# Changing a nanobody against a Streptomyces LuxR-type protein

The target is an HTH luxR-type domain-containing protein from Streptomyces.

Target sequence: MATADRAPAGLSPREEQVLRFIASGMTHGQVARRIGISQHTVDTYVKRVRSKFGIGNKAELTRVALGLQPL

Starting nanobody, numbered sequentially along the chain: QVQLQESGGGLVQAGGSLRLSCAASGTGYKIDFMGWYRQAPGKERELVAGIYANGSTDYADSVKGRFTISRDNAKNTVYLQMNSLKPEDTAVYYCAVFASRPGSSAPARFYWGQGTQVTVSS

Predicted structure:
């Protein structure tokens, strides 16, 4: 069911994009420079995602981000 | 493994209501998201409604105001109350759970139910 693996959890395209870069090992500052937005905006996206999924640490964030990528 | 048991589908006339239920079983998982997806013949599966770990919800625009998702955390069960049903809501509805295993380095995964048919006649 390939389609479900790419549109899960209702995240915005920007939220998904930020998480993909974080999962690849980038810092918030690096993500901000890569996609052309402020680091504050990246911090806000990450904070929203952490709130939604109840994420308490970076290891949890990474596991969630990797789980949202296509198989 | 997380296993999902769906119930509540069926045939209903336009304007009617149905309530779908999905119970998740399995131990040692943190459920990050639960949701309902649907797939009509010839179409891609789409998110209908989801509920996050923090209790916030998200809905497809086509169902806002008509469908309500809720969760019973004690039973690990998610519900979809579907009101004012329309023929275009006809689809197979799938329950999905996005879950991780605490203490593991493995990525979180989606687990899927087998699907339940909802048919809305005019």
């Amino acid at each position: 069911m390939a389609t479900a693996d790419r549109a899960p959890a209702g995240l915005s395209p920007r939220e998904e994009q930020v998480l993909r870069f974080i999962a690849s090992g980038m810092t918030h500052g690096q993500v901000a420079r890569r996609i052309g937005i402020s680091q504050h905006t990246v911090d806000t996206y990450v904070k929203r995602v952490r709130s939604k999924f109840g994420i308490g640490n970076k290891a949890e964030l990474t596991r969630v981000a990797l789980g949202l990528q296509p198989l | 493994q997380v296993q999902l048991q769906e119930s509540g589908g069926g045939l209903v006339q336009a304007g009617g209501s149905l309530r779908l239920s999905c119970a998740a079983s399995g131990t040692g998982y943190k459920i990050d998201f639960m949701g309902w997806y649907r797939q009509a013949p010839g179409k891609e599966r789409e998110l209908v409604a989801g509920i996050y770990a923090n209790g916030s919800t998200d809905y497809a625009d086509s169902v806002k105001g008509r469908f309500t998702i809720s969760r019973d955390n004690a039973k690990n069960t998610v519900y979809l109350q579907m009101n004012s049903l329309k023929p275009e809501d006809t689809a197979v509805y799938y329950c999905a759970v996005f879950a991780s295993r605490p203490g593991s380095s493995a990525p979180a995964r989606f687990y899927w139910g087998q699907g339940t048919q909802v048919t809305v006649s005019s």

The structures and the outcomes are all computed: a structure prediction model's confidence in the interface stood in for any measurement of binding.

## 1. Asp58→Ile

This mutation in CDR2 was predicted to improve binding, and it was carried forward. Asp58 had made only marginal contact with the target's Gly10, whereas Ile58 packed against it. The likely reason is that a greasy side chain gains more than a charged one from lying against a glycine that offers no side chain of its own. The change was not free of cost, since the binder's Phe98 lost its contact with target Phe53.

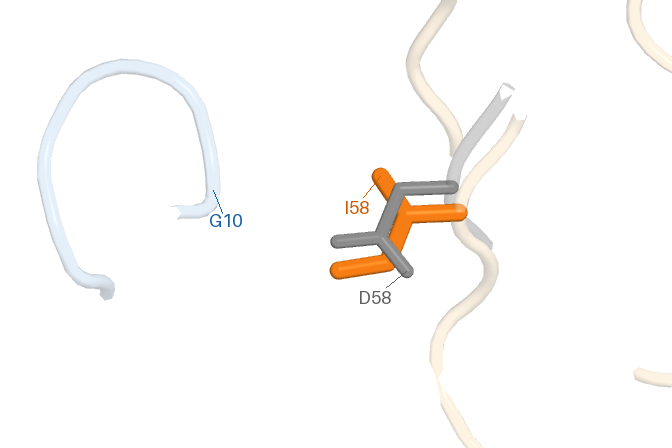
Close-up of Asp58→Ile, with the old side chain in gray, the new one in orange and the target's Gly10 in blue. In every panel, a dashed line is a polar contact in that particular model; the discussion ignores those that don't recur across predictions.

## 2. Ala53→Gly

Also in CDR2, this mutation was predicted to impair binding severely, so the working design kept Ala53. In that design, Ala53 paired backbone to backbone with the target's Lys52 and rested its methyl group on target Phe53. The model could not place the glycine variant reliably, which leaves no new contacts to compare. Glycine removes the methyl and makes the chain more flexible, and either effect may have weakened this stretch.

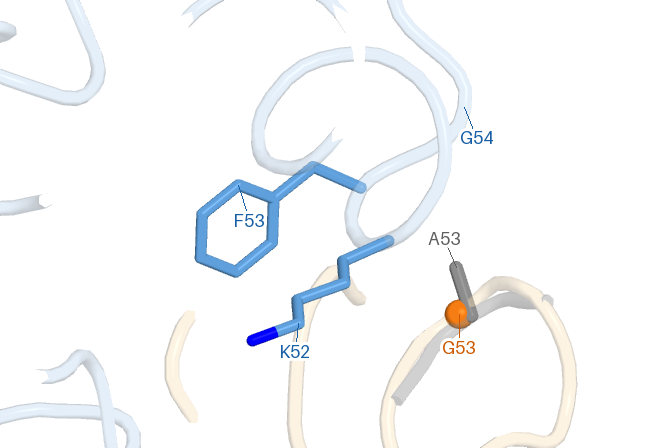
Close-up of Ala53→Gly, the variant laid onto the earlier design's pose, with the target's Lys52, Phe53 and Gly54.

## 3. Phe33→Met

Predicted binding improved with this mutation in CDR1, and Met33 joined the working design. Both side chains packed on the target's Ala9, so the direct contact hardly explains the gain. The differences lay elsewhere in the binder: Phe98 regained its contact with target Phe53, while Phe110 moved its packing from target Ala9 to Ala7, where Trp112 also made contact. Perhaps the slimmer, more flexible methionine let these neighbors settle better.

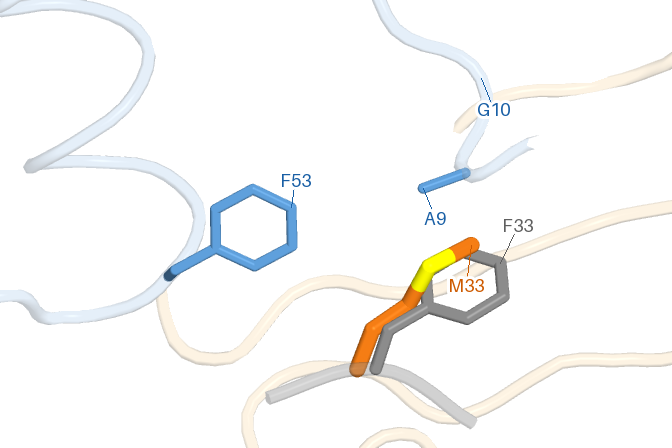
Close-up of Phe33→Met, with the target's Ala9, Gly10 and Phe53.

## 4. Phe110→Leu

This CDR3 variant was predicted to bind far worse than the working design, which therefore kept Phe110. The phenylalanine had packed on the target's Ala7. With leucine there, the model found no placement it trusted, so the loss cannot be traced to a particular contact. Leucine is still hydrophobic, which suggests that the size or the flat aromatic face of phenylalanine matters here.

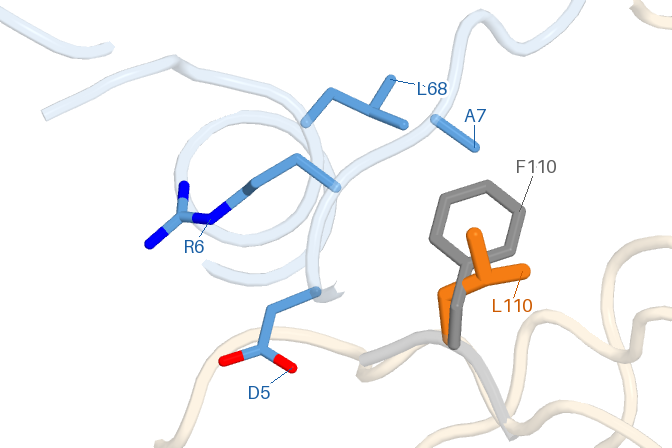
Close-up of Phe110→Leu, the variant laid onto the earlier design's pose, with the target's Asp5, Arg6, Ala7 and Leu68.

## 5. Ser104→Gly

Here too, in CDR3, the mutation was predicted to impair binding by a wide margin, and Ser104 stayed. Its contribution had been a hydrogen bond from its backbone to the target's Arg63. Glycine has a backbone as well, so the mutation did not remove the bonding group itself. The added flexibility of glycine may have unsettled the loop, but without a dependable predicted complex that remains a guess.

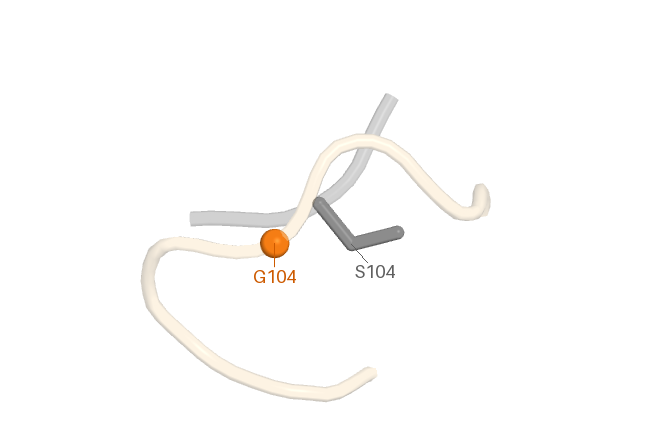
Close-up of Ser104→Gly, the variant laid onto the earlier design's pose; no target residue is close enough to be drawn.

## 6. Ser56→Thr

One extra methyl group in CDR2 was predicted to make binding much worse, and the mutation was dropped. Ser56 had only grazed the target's Lys52, while Thr56 held no lasting contact with the target and the whole binder shifted in its predicted position. The added bulk may not have been accommodated, though so small a contact does not account for so large a drop.

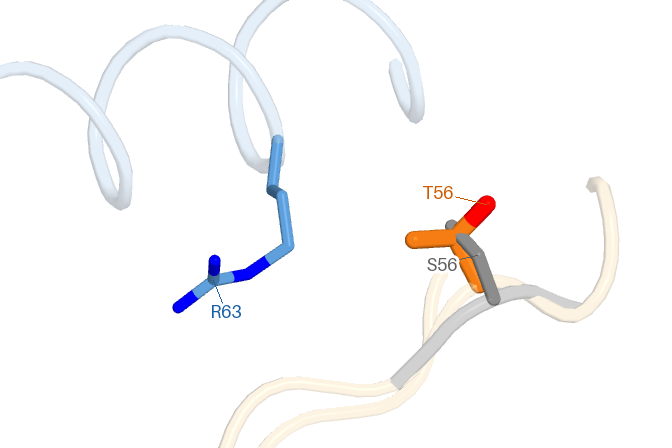
Close-up of Ser56→Thr, the old binder laid onto the new pose, with the target's Arg63.

## 7. Asp32→Tyr

The working design took up this CDR1 mutation, which was predicted to improve binding. Asp32 had packed only on the target's Phe53. Tyr32 kept that contact, added packing on target Glu60 and Val64, and formed a hydrogen bond to Glu60. Nearby, the binder's Lys30 gained a salt bridge with Glu60, and its hydrogen bond moved from the backbone of target Phe53 to that of Gly54. A plausible reason is that the mutation took a negative charge away from the neighborhood of negatively charged Glu60 and put a broad aromatic ring in its place.

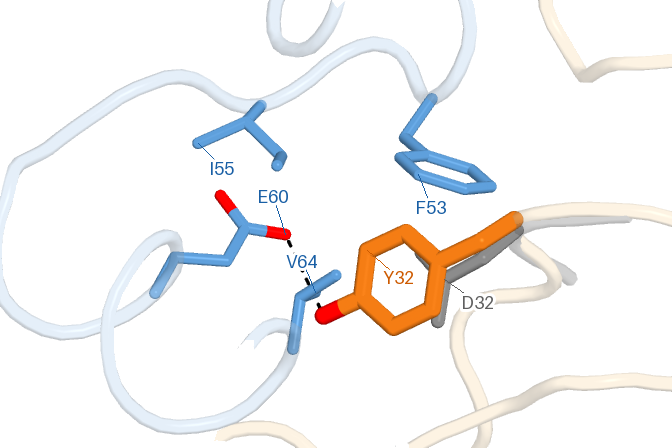
Close-up of Asp32→Tyr, with the target's Phe53, Ile55, Glu60 and Val64.

## 8. Ser104→Tyr

Back at position 104 in CDR3, tyrosine was predicted to leave binding about as it was, and the working design retained serine. The backbone hydrogen bond to the target's Arg63 disappeared, and Tyr104 only brushed that residue. Losing this bond was therefore not ruinous in itself, which fits the idea that glycine's flexibility, rather than the missing serine side chain, was the problem in the earlier variant.

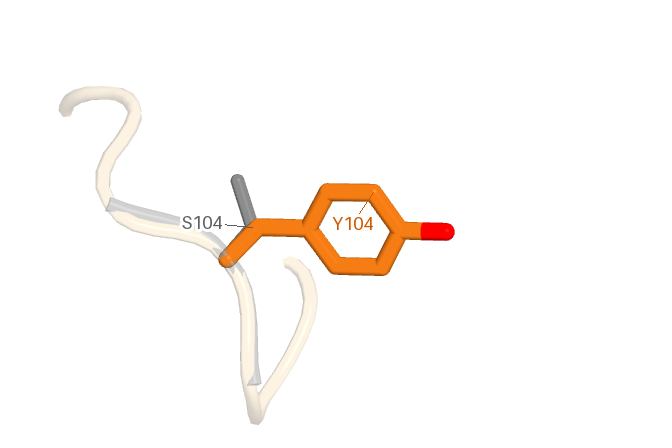
Close-up of Ser104→Tyr; no target residue is close enough to be drawn.

## 9. Tyr32→Phe

Removing the hydroxyl from the newly introduced Tyr32 was predicted to make little difference, so the tyrosine remained. Phe32 still packed on the target's Phe53 and Val64, but it lost both the hydrogen bond to target Glu60 and the packing against it. It seems that the aromatic ring supplies most of the benefit at this position, with the hydroxyl adding little that the prediction could register.

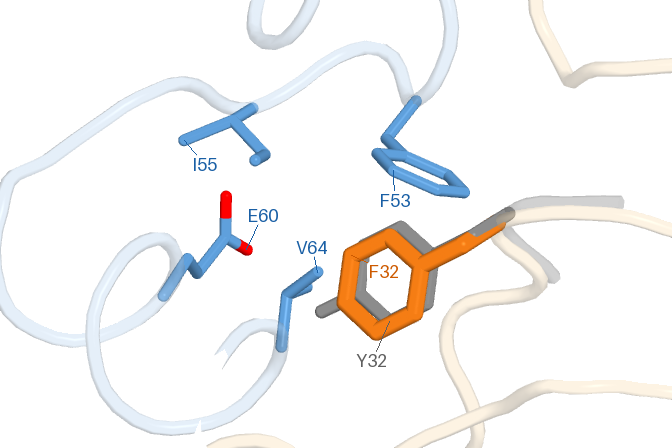
Close-up of Tyr32→Phe, with the target's Phe53, Ile55, Glu60 and Val64.

## 10. Pro107→Trp

For this CDR3 mutation, predicted binding was essentially unchanged, and Pro107 was kept. Proline and tryptophan both packed on the target's Leu66. The much larger aromatic side chain brought no further contact, which may be why its size earned nothing.

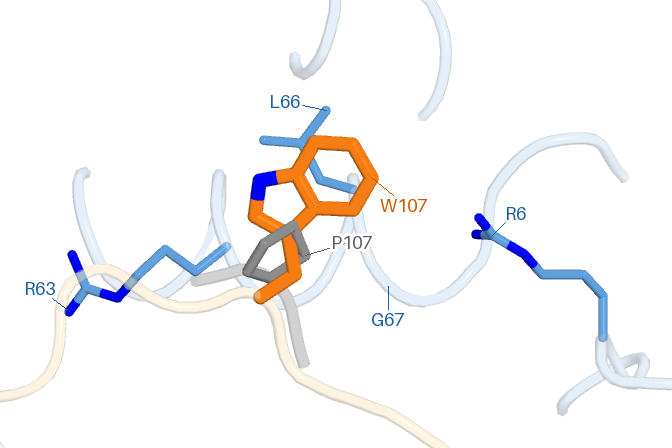
Close-up of Pro107→Trp, with the target's Arg6, Arg63, Leu66 and Gly67.

## 11. Phe98→Asp

Predicted binding collapsed with this CDR3 mutation, and the working design kept its phenylalanine. Phe98 had packed across the target's Phe53, Val64, Gly67 and Leu68, a largely hydrophobic patch. The aspartate variant had no dependable predicted placement. A small, negatively charged side chain cannot replace that greasy contact, and burying its charge there would be expected to be costly.

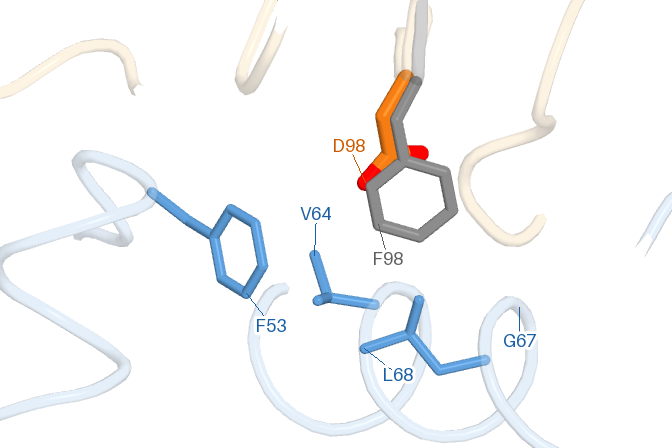
Close-up of Phe98→Asp, the variant laid onto the earlier design's pose, with the target's Phe53, Val64, Gly67 and Leu68.

## 12. Tyr52→Val

This CDR2 mutation was predicted to be strongly damaging, so Tyr52 stayed in place. The tyrosine had formed hydrogen bonds to the backbone of the target's Ala9 and Gly10 while packing on target Lys52 and Phe53. Val52 met Val64 and Gly67 instead, in a binder that had shifted position. Contacts were lost elsewhere too, including the binder's Asn54 side-chain hydrogen bond to target Ser51 and the packing of Tyr37 and Phe110 on target Ala7. Valine has no polar group to replace the tyrosine's hydrogen bonds, which probably contributed to the loss.

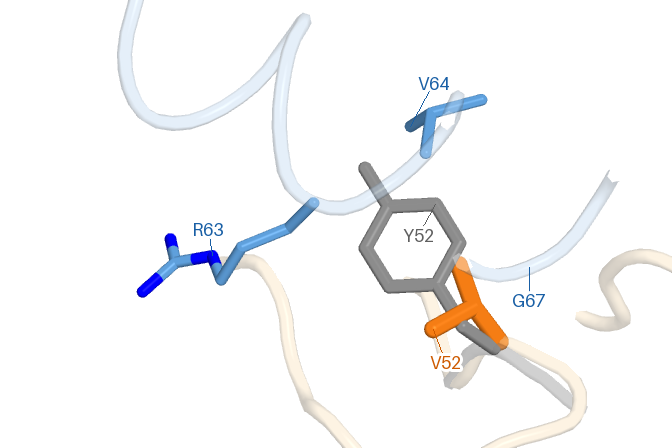
Close-up of Tyr52→Val, the old binder laid onto the new pose, with the target's Arg63, Val64 and Gly67.

## 13. Tyr52→Ala

Alanine at the same position was also predicted to impair binding, though less drastically than valine, and it was not adopted. Ala52 still touched the target's Lys52 and Phe53, but the hydrogen bonds to the backbone of target Ala9 and Gly10 were gone. The binder's Asn54 also lost its hydrogen bonds to Ser51, both to the backbone and to the side chain. New packing by Met33 on target Phe53 and by Ser56 on target Lys52 did not make up the difference. As with valine, the missing polar group is a likely part of the cause.

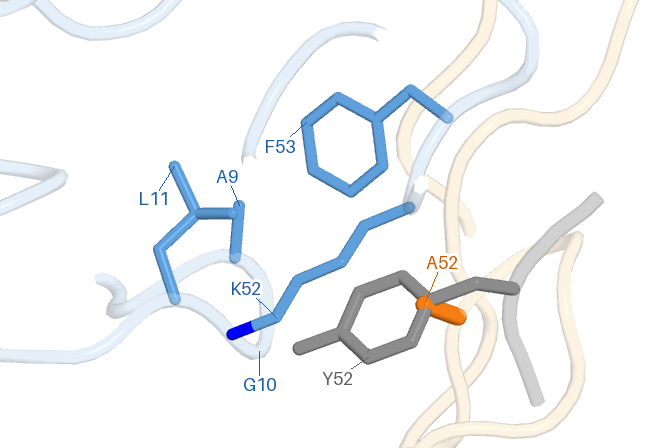
Close-up of Tyr52→Ala, with the target's Ala9, Gly10, Leu11, Lys52 and Phe53.

## 14. Ser105→Asn

In CDR3, this mutation was predicted to have no appreciable effect, and Ser105 was retained. Serine and asparagine alike only skimmed the target's Arg63. With so little contact before or after, a larger polar side chain had little to act on.

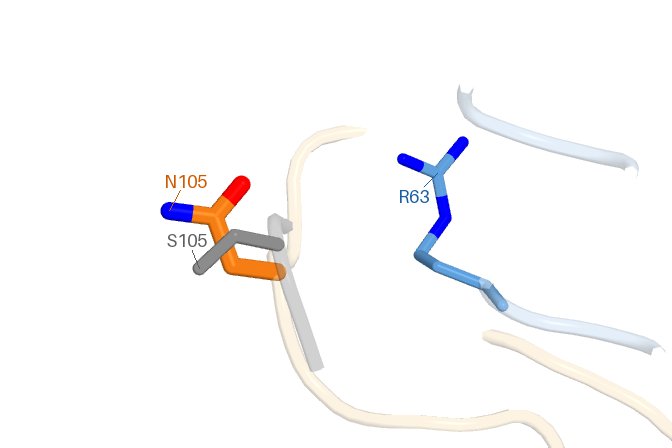
Close-up of Ser105→Asn, with the target's Arg63.

## 15. Pro107→Gln

Glutamine at position 107 was predicted to bind about as well as proline, which stayed in the working design. Gln107 kept the packing on the target's Leu66, and the binder's Trp112 picked up a contact with target Thr3. That extra contact brought no visible gain. As with tryptophan, the shared contact with Leu66 may be all this position needs to provide.

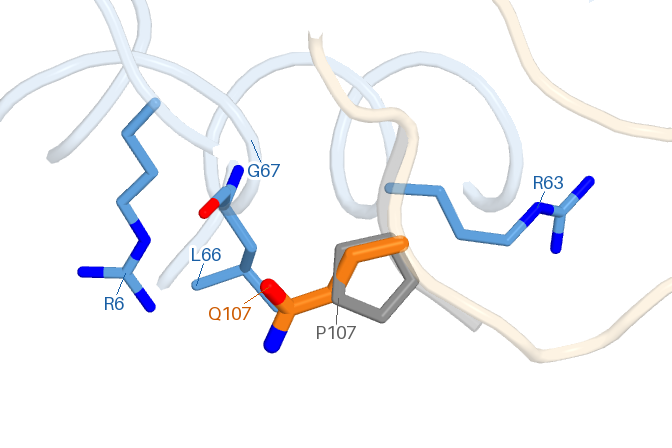
Close-up of Pro107→Gln, with the target's Arg6, Arg63, Leu66 and Gly67.

## 16. Ser105→Ala

Cutting Ser105 back to alanine was likewise predicted to be neutral, and the serine was kept. Ala105 had the same faint contact with the target's Arg63. Since neither adding to the polar group nor removing it mattered, this side chain probably contributes little to the interface.

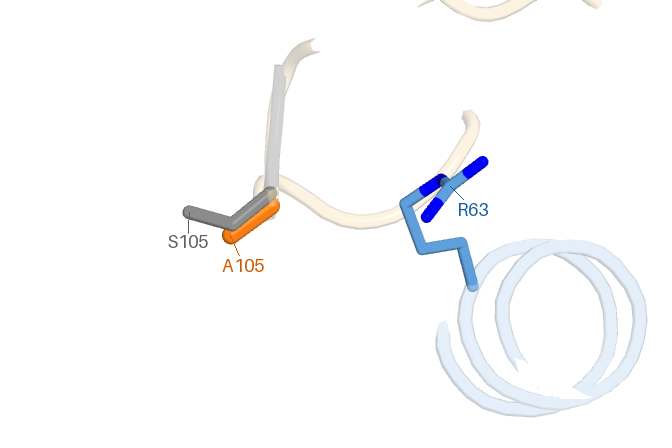
Close-up of Ser105→Ala, with the target's Arg63.

## 17. Pro107→Asp

An acidic side chain at position 107 was predicted to leave binding roughly level, and proline remained. Asp107 kept the packing on the target's Leu66 and formed a salt bridge with target Arg6, as opposite charges can. Meanwhile, the binder's Ser104 lost its backbone hydrogen bond to target Arg63. The gain and the loss may have offset each other.

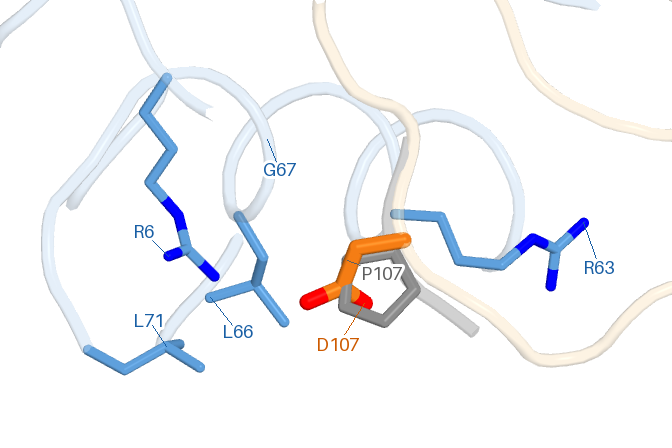
Close-up of Pro107→Asp, with the target's Arg6, Arg63, Leu66, Gly67 and Leu71.

## The final design

The best design carries Asp58→Ile + Phe33→Met + Asp32→Tyr, and it was predicted to bind far better than the starting nanobody.

Final nanobody sequence: QVQLQESGGGLVQAGGSLRLSCAASGTGYKIYMMGWYRQAPGKERELVAGIYANGSTIYADSVKGRFTISRDNAKNTVYLQMNSLKPEDTAVYYCAVFASRPGSSAPARFYWGQGTQVTVSS

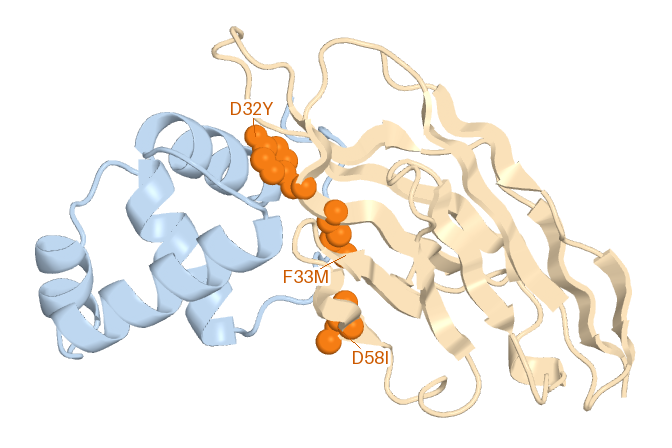
The whole final complex, with the target in pale blue, the binder in pale orange, and the side chains that differ from the start as orange spheres.

## What this target wants from a binder

The predictions favor large aromatic side chains at a few key binder positions. Phe98 covers the target's hydrophobic patch of Phe53, Val64, Gly67 and Leu68, where aspartate failed badly. Phe110 lies against the segment from Asp5 to Ala7 and against Leu68, and even leucine was a poor substitute. Position 52 favors tyrosine, which combines packing with hydrogen bonds to the backbone of Ala9 and Gly10; neither valine nor alanine replaced it.

Position 32 favors an aromatic ring over aspartate. Tyrosine and phenylalanine scored alike there, so the hydroxyl looks optional. Lys30 suits the acidic Glu60 nearby, although it was never varied. Position 58 favors isoleucine over aspartate beside Gly10, and position 33 favors methionine over phenylalanine, for reasons the contacts only partly show.

The backbone needs care as well. Glycine was strongly disfavored at positions 53 and 104, although tyrosine was tolerated at 104. Threonine at 56 was also best avoided, even though Ser56 touches little. Asn54 and Ala108 bond to the target's Lys52 and Arg63 through their backbones, but neither was tested.

Positions 105 and 107 are the permissive ones. Every replacement tried there was predicted to be neutral, so they offer room for change but, so far, no sign of improvement.